The target is a VOC family protein from the Bacteroidota/Chlorobiota group: MAKVVHFEIPAEDPKRAVEFFSTVFGWKFNRWGENNDYYLTESGPKEEPGIEGAIMKWNHPDQPIVNTIQVEDIESTLKLIEENGGEIVVPLQTIPGVGKHCYFKDPSGFLHGAMEPEME

The starting binder is a nanobody: EVQLQASGGGLVQAGGSLRLSCAASRSVSNFLSIGWYRQAPGKQRELVASISIDDVTYYPDSVKGRFAISRDNAENTVYLQMNSLKPEDTAVYYCNTRLSMGQDFWGQGTQVTVSS

Structure prediction before any mutation:
């Protein structure tokens, strides 16, 4: 049901990181928006197993890789996160064309994303 | 929508100090990170200070020990204290924050000019 559907790899120099993953793994990239240093991966046909993610410009060197978990009902999930020792650190935001997203810490203090996709 | 306003720039003699302010339209505690960048004419924009959601600060070697970033949640403001300024610090300074899935928001820049 709920699966990791996205990953974010931070980089000091996103273009150099894009070159690395393109050269080593054959990944292709599409920039998300005109002014964002956020590069969406295109690593194979949708039918093949695997997930897609992004390379993004960091704001600090300790910025972690973050996985995003897709859920059916983000509002209920936020409540469950808080009730079970998690902490919502970036509140729910609506992203046009994508859905609703937040960042949270698990009880061990690691950062994750959670999202509910836009209805079609 | 996040709006950022950077202020506090100006002309200062070498060795002097300035404090830049970045005021945000929403709580500064709700961002993964907030950063100050600068861009000198003909150069790429570079990070000069950042503060994470966990109040971890970062400075590149070129400003470490001279610049200090801080966050004031009550004022919804992030500050950049710049001490022992050098002519090489002359640039337009920008503040930045990041929202969900890499949506960057940039303030308008404020000019800092350090005379010798």
């Amino acid at each position: 049901m709920a699966k990791v559907v996205h990953f974010e790899i931070p980089a000091e120099d996103p273009k150099r990181a894009v070159e690395f993953f393109s050269t080593v793994f054959g990944w292709k990239f599409n920039r998300w928006g005109e002014n964002n240093d956020y590069y969406l991966t295109e690593s194979g046909p949708k039918e093949e197993p695997g997930i897609e993610g992004a390379i993004m410009k960091w704001n600090h060197p300790d910025q972690p890789i973050v996985n995003t978990i897709q859920v059916e009902d983000i509002e209920s999930t936020l409540k469950l996160i808080e009730e079970n020792g998690g902490e919502i650190v970036v509140p729910l935001q609506t992203i046009p064309g994508v859905g609703k997203h937040c960042y949270f810490k698990d009880p061990s203090g690691f950062l994750h994303g959670a999202m509910e996709p836009e209805m079609e | 929508e996040v709006q950022l306003q950077a202020s506090g720039g100006g002309l200062v003699q070498a060795g002097g100090s300035l404090r830049l302010s970045c005021a945000a339209s929403r709580s500064v505690s709700n961002f993964l990170s907030i950063g100050w960048y600068r861009q000198a004419p003909g150069k790429q924009r570079e990070l000069v200070a950042s503060i994470s959601i966990d109040d971890v600060t970062y400075y590149p070697d070129s400003v470490k020990g001279r610049f200090a970033i801080s966050r004031d949640n009550a004022e919804n403001t992030v500050y950049l204290q710049m001490n022992s300024l050098k002519p090489e610090d002359t640039a337009v300074y920008y503040c930045n924050t990041r929202l969900s899935m890499g949506q960057d928001f940039w303030g308008q820049g404020t000019q800092v000019t350090v005379s010798s």

Residues are numbered sequentially along each chain. All complexes here are computed models, so structures and binding outcomes alike are predictions, not measurements.

The site has two main parts. A target loop carrying Asn59, His60 and Pro61 meets the binder's CDR2 and nearby residues, with binder Ser33, Tyr37, Ser50, Asn96 and Arg98 all hydrogen bonding to Asn59. Target strands carrying Gln93, Ile95, His101 and Tyr103 receive CDR3 residues 99 to 101. Binder Asp54 adds a salt bridge to target Lys105.

Trial 1 makes F31Y+S33G+R98L+S100T. Binder Phe31 grazes target Val90, Ser33 and Arg98 hydrogen bond to target Asn59, and Ser100 to target His101. Predicted affinity after these changes is reduced. The binder shifts: Tyr31 meets target Pro91, Leu98 lies against the Asn59 loop, Gly33 has no stable partner and Thr100 leaves His101. Lost hydrogen bonds may be responsible, and the starting design remains the incumbent, the best so far.

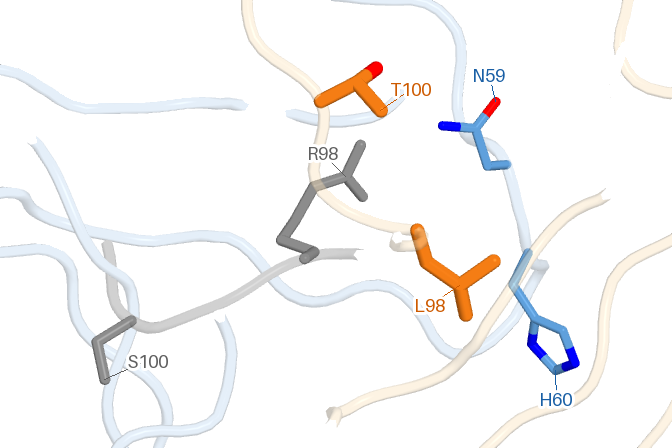
R98L and S100T near target Asn59 and His60, with the old binder overlaid on the new pose, old side chains gray, new ones orange and target residues blue. Only one of the repeated predictions is pictured each time, with dashes for its possible hydrogen bonds; a bond that most other predictions lack is treated as absent in the text.

Trial 2 makes R98M. Binder Arg98 rests on target Met56 and hydrogen bonds to Asn59 and the Lys57 backbone. With R98M, predicted affinity rises. Met98 gives up those bonds but stays on Met56, suggesting that a flexible, uncharged chain suits this nonpolar neighbor better than a charge that is costly to strip of water. This variant becomes the incumbent.

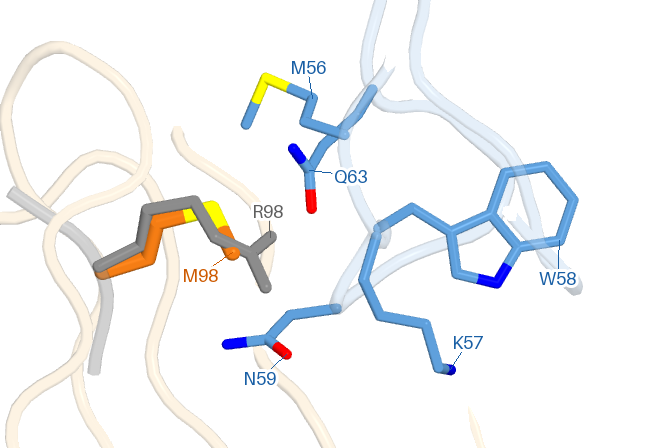
R98M beside target Met56, Lys57 and Asn59.

Trial 3 makes L32P+S33G+S100D. Binder Leu32 touches target Tyr103, Ser33 hydrogen bonds to target Asn59, and Ser100 to target Gln93 and His101. The combination is predicted to hurt binding badly. No reliable pose emerges, so contacts cannot explain it, though proline beside glycine could distort CDR1.

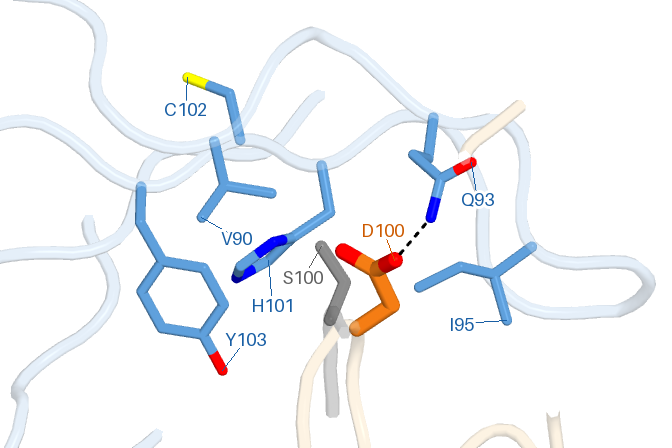
S100D with target Gln93, Ile95 and His101.

Trial 4 makes S100R alone, replacing that same serine. The variant should bind far less tightly than the incumbent, according to the model. Arg100 only brushes target Glu8, Tyr38 and Tyr103, and binder Asn96 loses its bond to target Asn59. A long, charged chain probably cannot fit where serine sits.

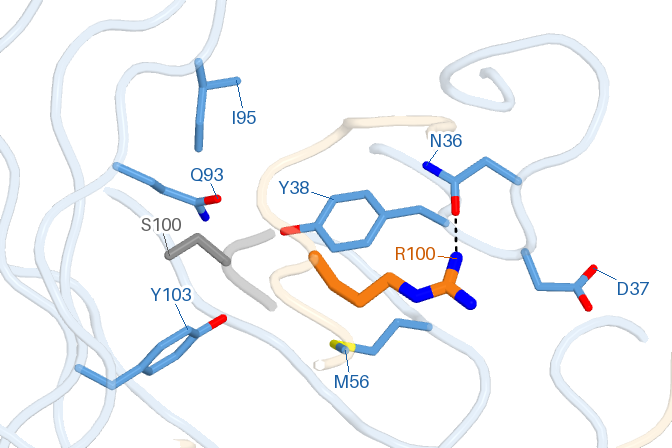
S100R with target Tyr38, Gln93 and Tyr103.

Trial 5 makes S52A+N96Q+L99A+S100I. Binder Ser52 touches target His60, Asn96 bonds to target Asn59, and Leu99 and Ser100 both meet target Gln93. Computed affinity afterward is greatly reduced. Gln96 keeps its bond, but both alanines lose contact. Ile100 covers target Gln93, Ile95 and His101 without serine's hydrogen bonds, which may be part of the cost.

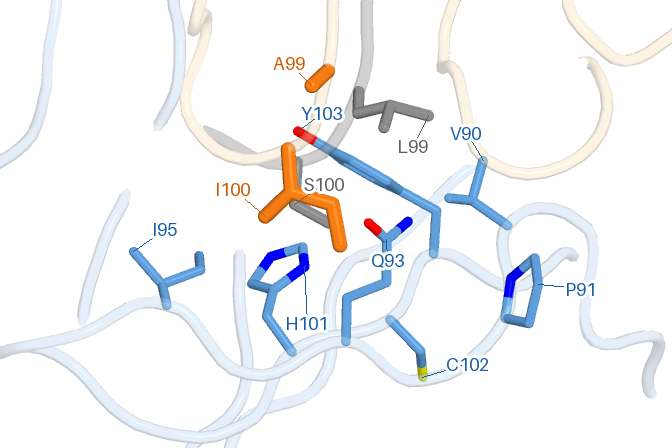
S100I and L99A near target Gln93, Ile95 and His101.

Trial 6 makes M98H, where the binder's methionine lies against target Met56. With M98H, predicted affinity falls. His98 bonds to the backbone of target Lys57 and touches Trp58 and Asn59, but leaves Met56. As with arginine, polar contacts here seem worth less than methionine's nonpolar fit.

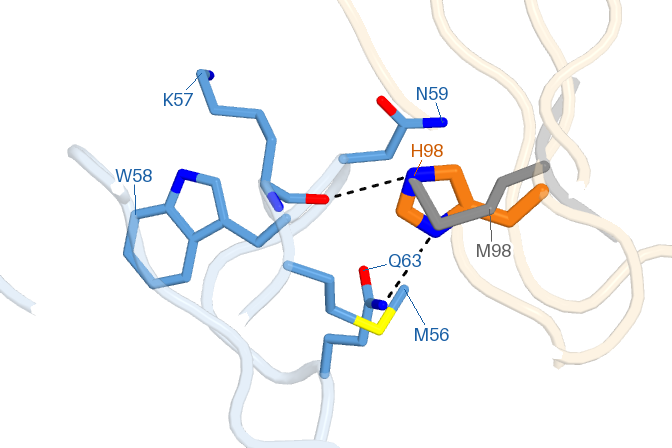
M98H beside target Met56, Lys57, Trp58 and Asn59.

Trial 7 makes S50A+S52D+D104F. Binder Ser50 bonds to the backbone of target Asn59, Ser52 touches target His60, and Asp104 skims target Asn36. These changes hurt predicted binding. Phe104 reaches target Lys57 and Asn59, but Ala50 lacks the bonding hydroxyl and Asp52 sits near target Asp62. Either the missing bond or charge repulsion could outweigh the new packing.

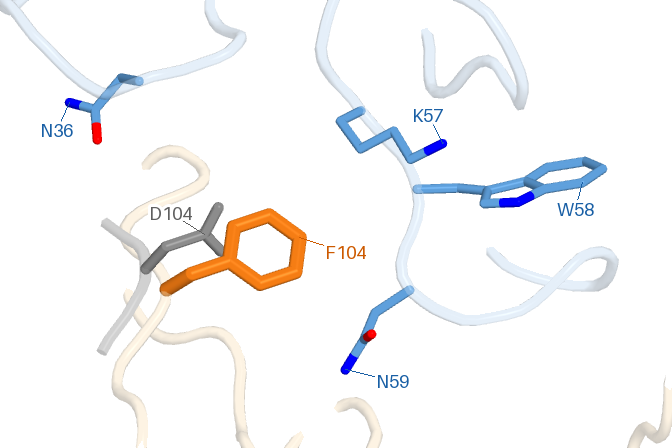
D104F near target Asn36, Lys57 and Asn59.

Trial 8 makes F31L+I51N+Y58L+S100R. Binder Phe31 and Ile51 have only marginal contacts, Tyr58 lies on target His60 and Pro61, and Ser100 bonds to target Gln93 and His101. The variant is expected to bind far less tightly than the incumbent. Its placement is too uncertain to read contacts from, although trial 4 suggests S100R could suffice for the loss.

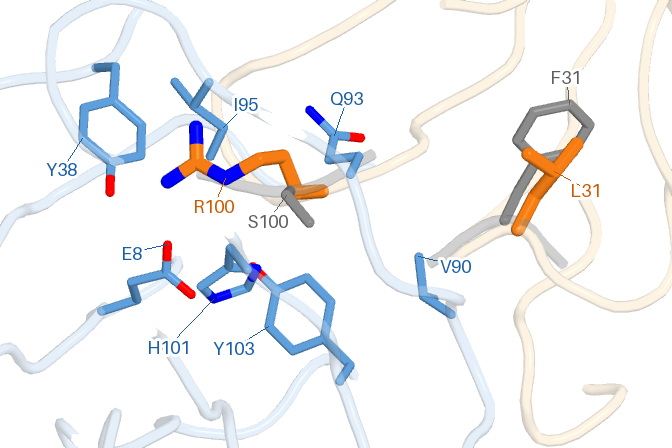
S100R and F31L with target Val90, Gln93 and His101.

Trial 9 makes S33A+S52P+L99H+G102S. Binder Ser33, Ser52 and Leu99 meet target Asn59, His60 and Gln93 respectively, while Gly102 lightly touches target Tyr38 and its surroundings. Predicted affinity after these changes is sharply reduced. The model settles on no trustworthy arrangement, leaving the cause open.

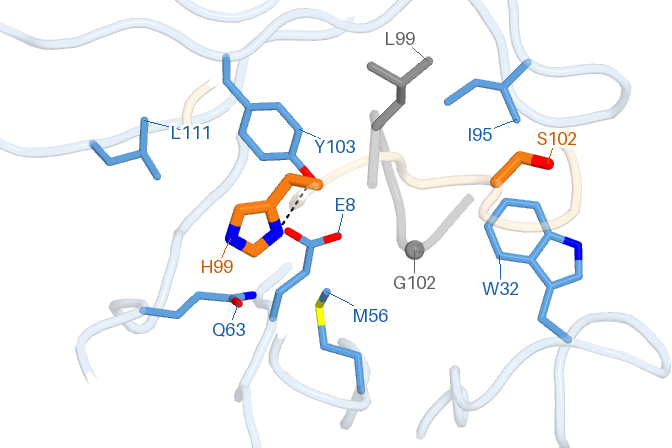
L99H and G102S with target Trp32, Met56 and Tyr103.

Trial 10 makes R26G+S29D+S52L+G102P. Binder Arg26 skims target Pro91 and Gln93, Ser29 skims target Val89, and Ser52 and Gly102 sit as just described. With this set, modeled affinity falls steeply. Again there is no dependable pose, though proline might deny CDR3 a backbone shape that glycine allows.

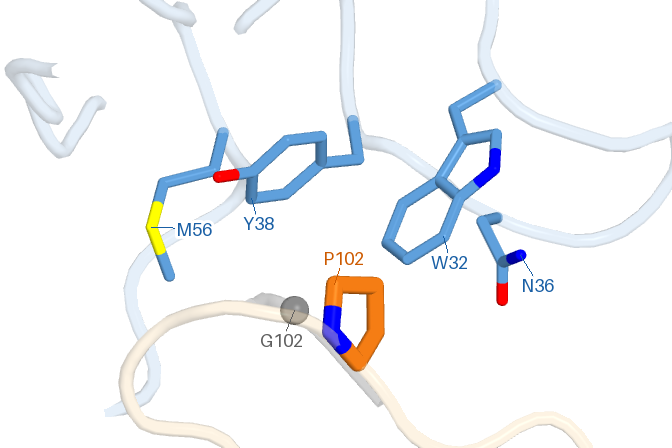
G102P with target Trp32, Asn36, Tyr38 and Met56.

Trial 11 makes L32M, at the binder leucine touching target Tyr103. The change is predicted to be roughly neutral for binding. Met32 keeps that contact and adds target Leu111, so either nonpolar chain apparently serves. The incumbent still carries only R98M.

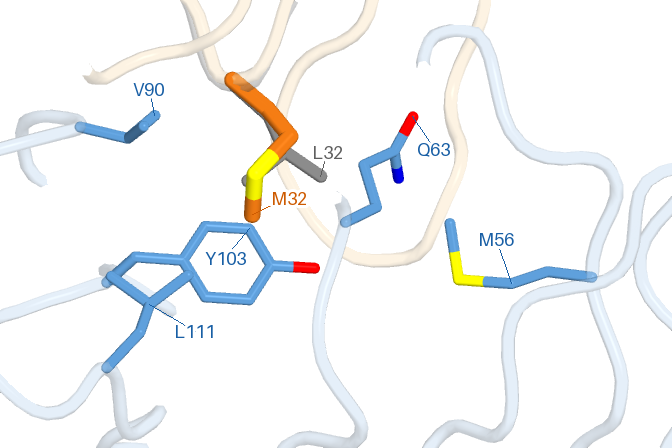
L32M near target Tyr103 and Leu111.

Trial 12 makes S52N+S100T+Q103R+D104Q. Binder Ser52 touches target His60 and Ser100 bonds to target Gln93 and His101, while Gln103 grazes target Gln93 and Ile95, and Asp104 target Asn36. By prediction, this variant should bind more tightly than the incumbent. Thr100 nestles against target Val90, His101, Cys102 and Tyr103, and Arg103 lies along target Trp32 and Ile95. Asn52 stays on His60 and Gln104 remains peripheral. Broader CDR3 packing is a plausible reason, but no change is isolated, and S100T also belongs to the losing set in trial 1. All four are carried forward.

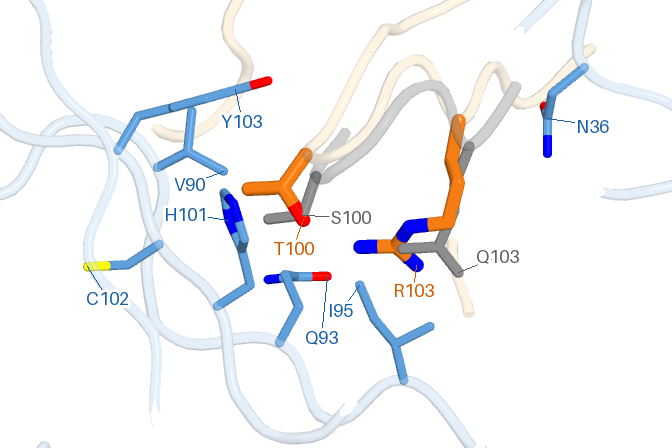
S100T and Q103R near target Val90, Ile95, His101 and Tyr103.

Trial 13 makes G102V. Binder Gly102 has faint contacts with target Glu8, Asn36, Tyr38, Met56 and Tyr103. Predicted affinity after G102V is greatly reduced. Val102 presses on target Trp32, Tyr38 and Ile95, but binder Met98 loses target Met56 and Thr100 loses target Val90. The branched side chain probably makes room for itself by displacing the loop.

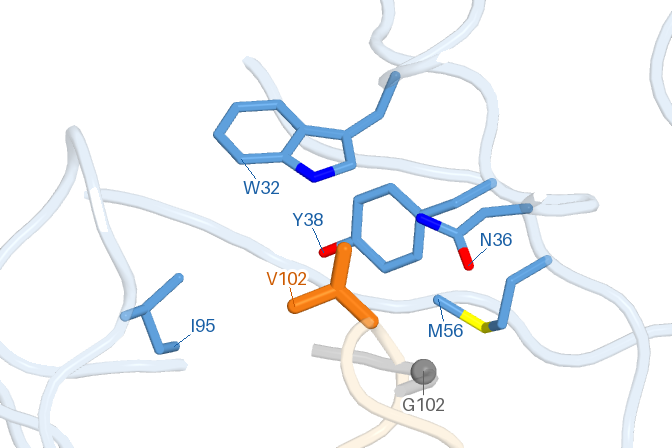
G102V beside target Trp32, Tyr38 and Ile95.

Trial 14 makes S50F+T100N+R103Q. Binder Ser50 bonds to the backbone of target Asn59, and Thr100 and Arg103 hold the contacts gained in trial 12. With these changes, computed affinity falls sharply. No convincing complex forms to show why, though phenylalanine would remove a hydrogen bond and might crowd the target loop.

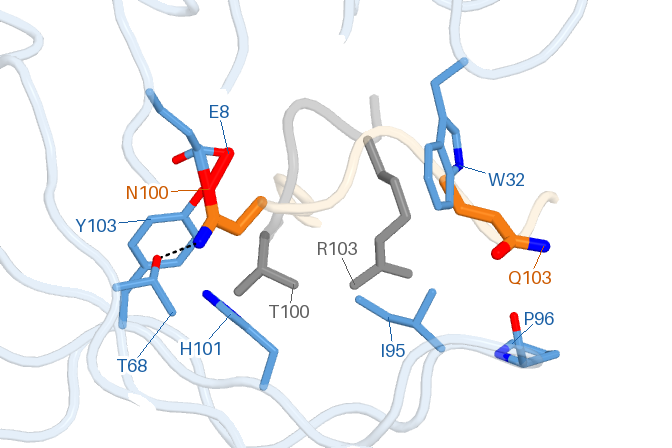
T100N and R103Q with target Trp32, Ile95 and His101.

Trial 15 makes N30G, where the binder's asparagine rests on target Pro91. The change is about neutral for predicted binding. Gly30 merely brushes target Val89, Val90 and Pro91, suggesting that the side chain contributes little. The incumbent keeps Asn30.

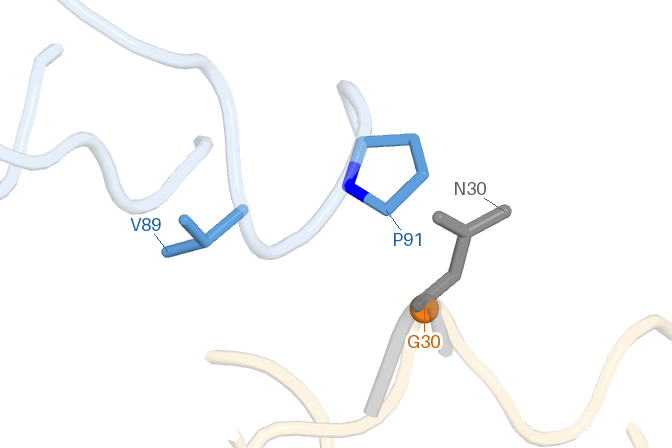
N30G near target Val89 and Pro91.

Trial 16 makes G35A+L99A+M101F. Binder Gly35 and Leu99 scarcely reach the target in the incumbent, whereas Met101 sits among target Trp32, Tyr38, Ile95, Val98 and His101. The variant is expected to bind more tightly than the incumbent. Phe101 keeps those partners, adding target His6 and a backbone hydrogen bond to His101, and binder Gly102 now bonds to target Tyr103. Both alanines stay marginal. A ring plausibly fills this aromatic pocket better, though the alanines could contribute indirectly. All three changes are kept.

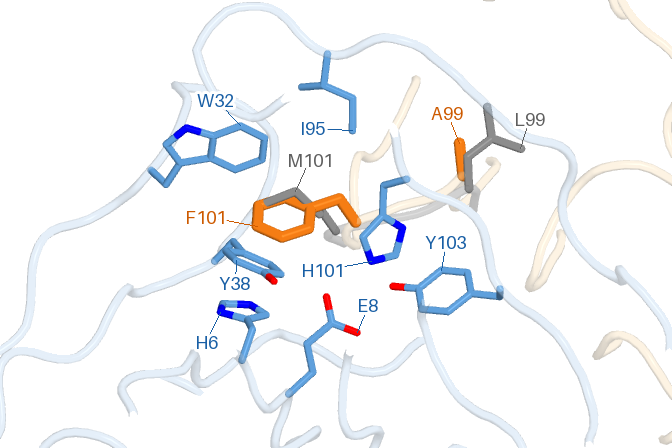
M101F and L99A with target His6, Trp32, Tyr38 and His101.

The best design carries G35A+S52N+R98M+L99A+S100T+M101F+Q103R+D104Q. Its interface is modeled with confidence, and its predicted binding is far better than the starting design's.

Its sequence is: EVQLQASGGGLVQAGGSLRLSCAASRSVSNFLSIAWYRQAPGKQRELVASINIDDVTYYPDSVKGRFAISRDNAENTVYLQMNSLKPEDTAVYYCNTMATFGRQFWGQGTQVTVSS

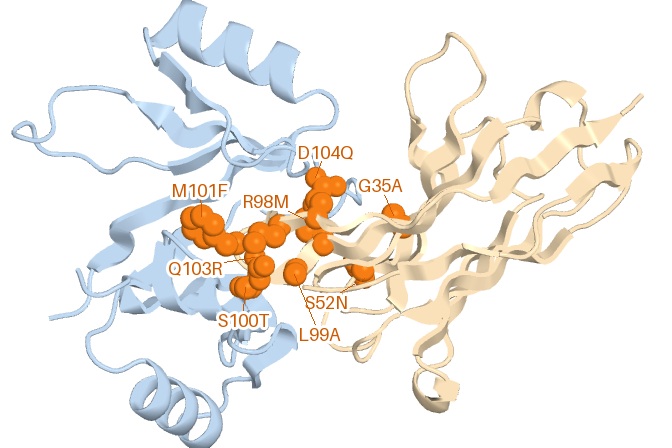
The whole final complex, with the target pale blue, the binder pale orange and side chains that differ from the start as orange spheres.

Against this target, the predictions favor close CDR3 packing beside a polar grip on the Asn59 loop. In the binder's CDR3, that means flexible, nonpolar methionine at 98 against target Met56, a small hydroxyl-bearing residue at 100 against target His101, and glycine at 102. Phenylalanine at 101 and arginine at 103, both against target Trp32 and Ile95, are favored too, though only as parts of combined changes. The best model retains binder Ser33, Tyr37, Ser50 and Asn96 around target Asn59, Tyr58 on target His60 and Pro61, and Asp54 paired with target Lys105.

Binder position 30 tolerates glycine, and 32 methionine. The predictions disfavor arginine or histidine at 98, arginine at 100 and valine at 102. Less directly, they argue against new prolines in the loops, a negative charge near target Asp62, and removing the hydroxyls that hold target Asn59.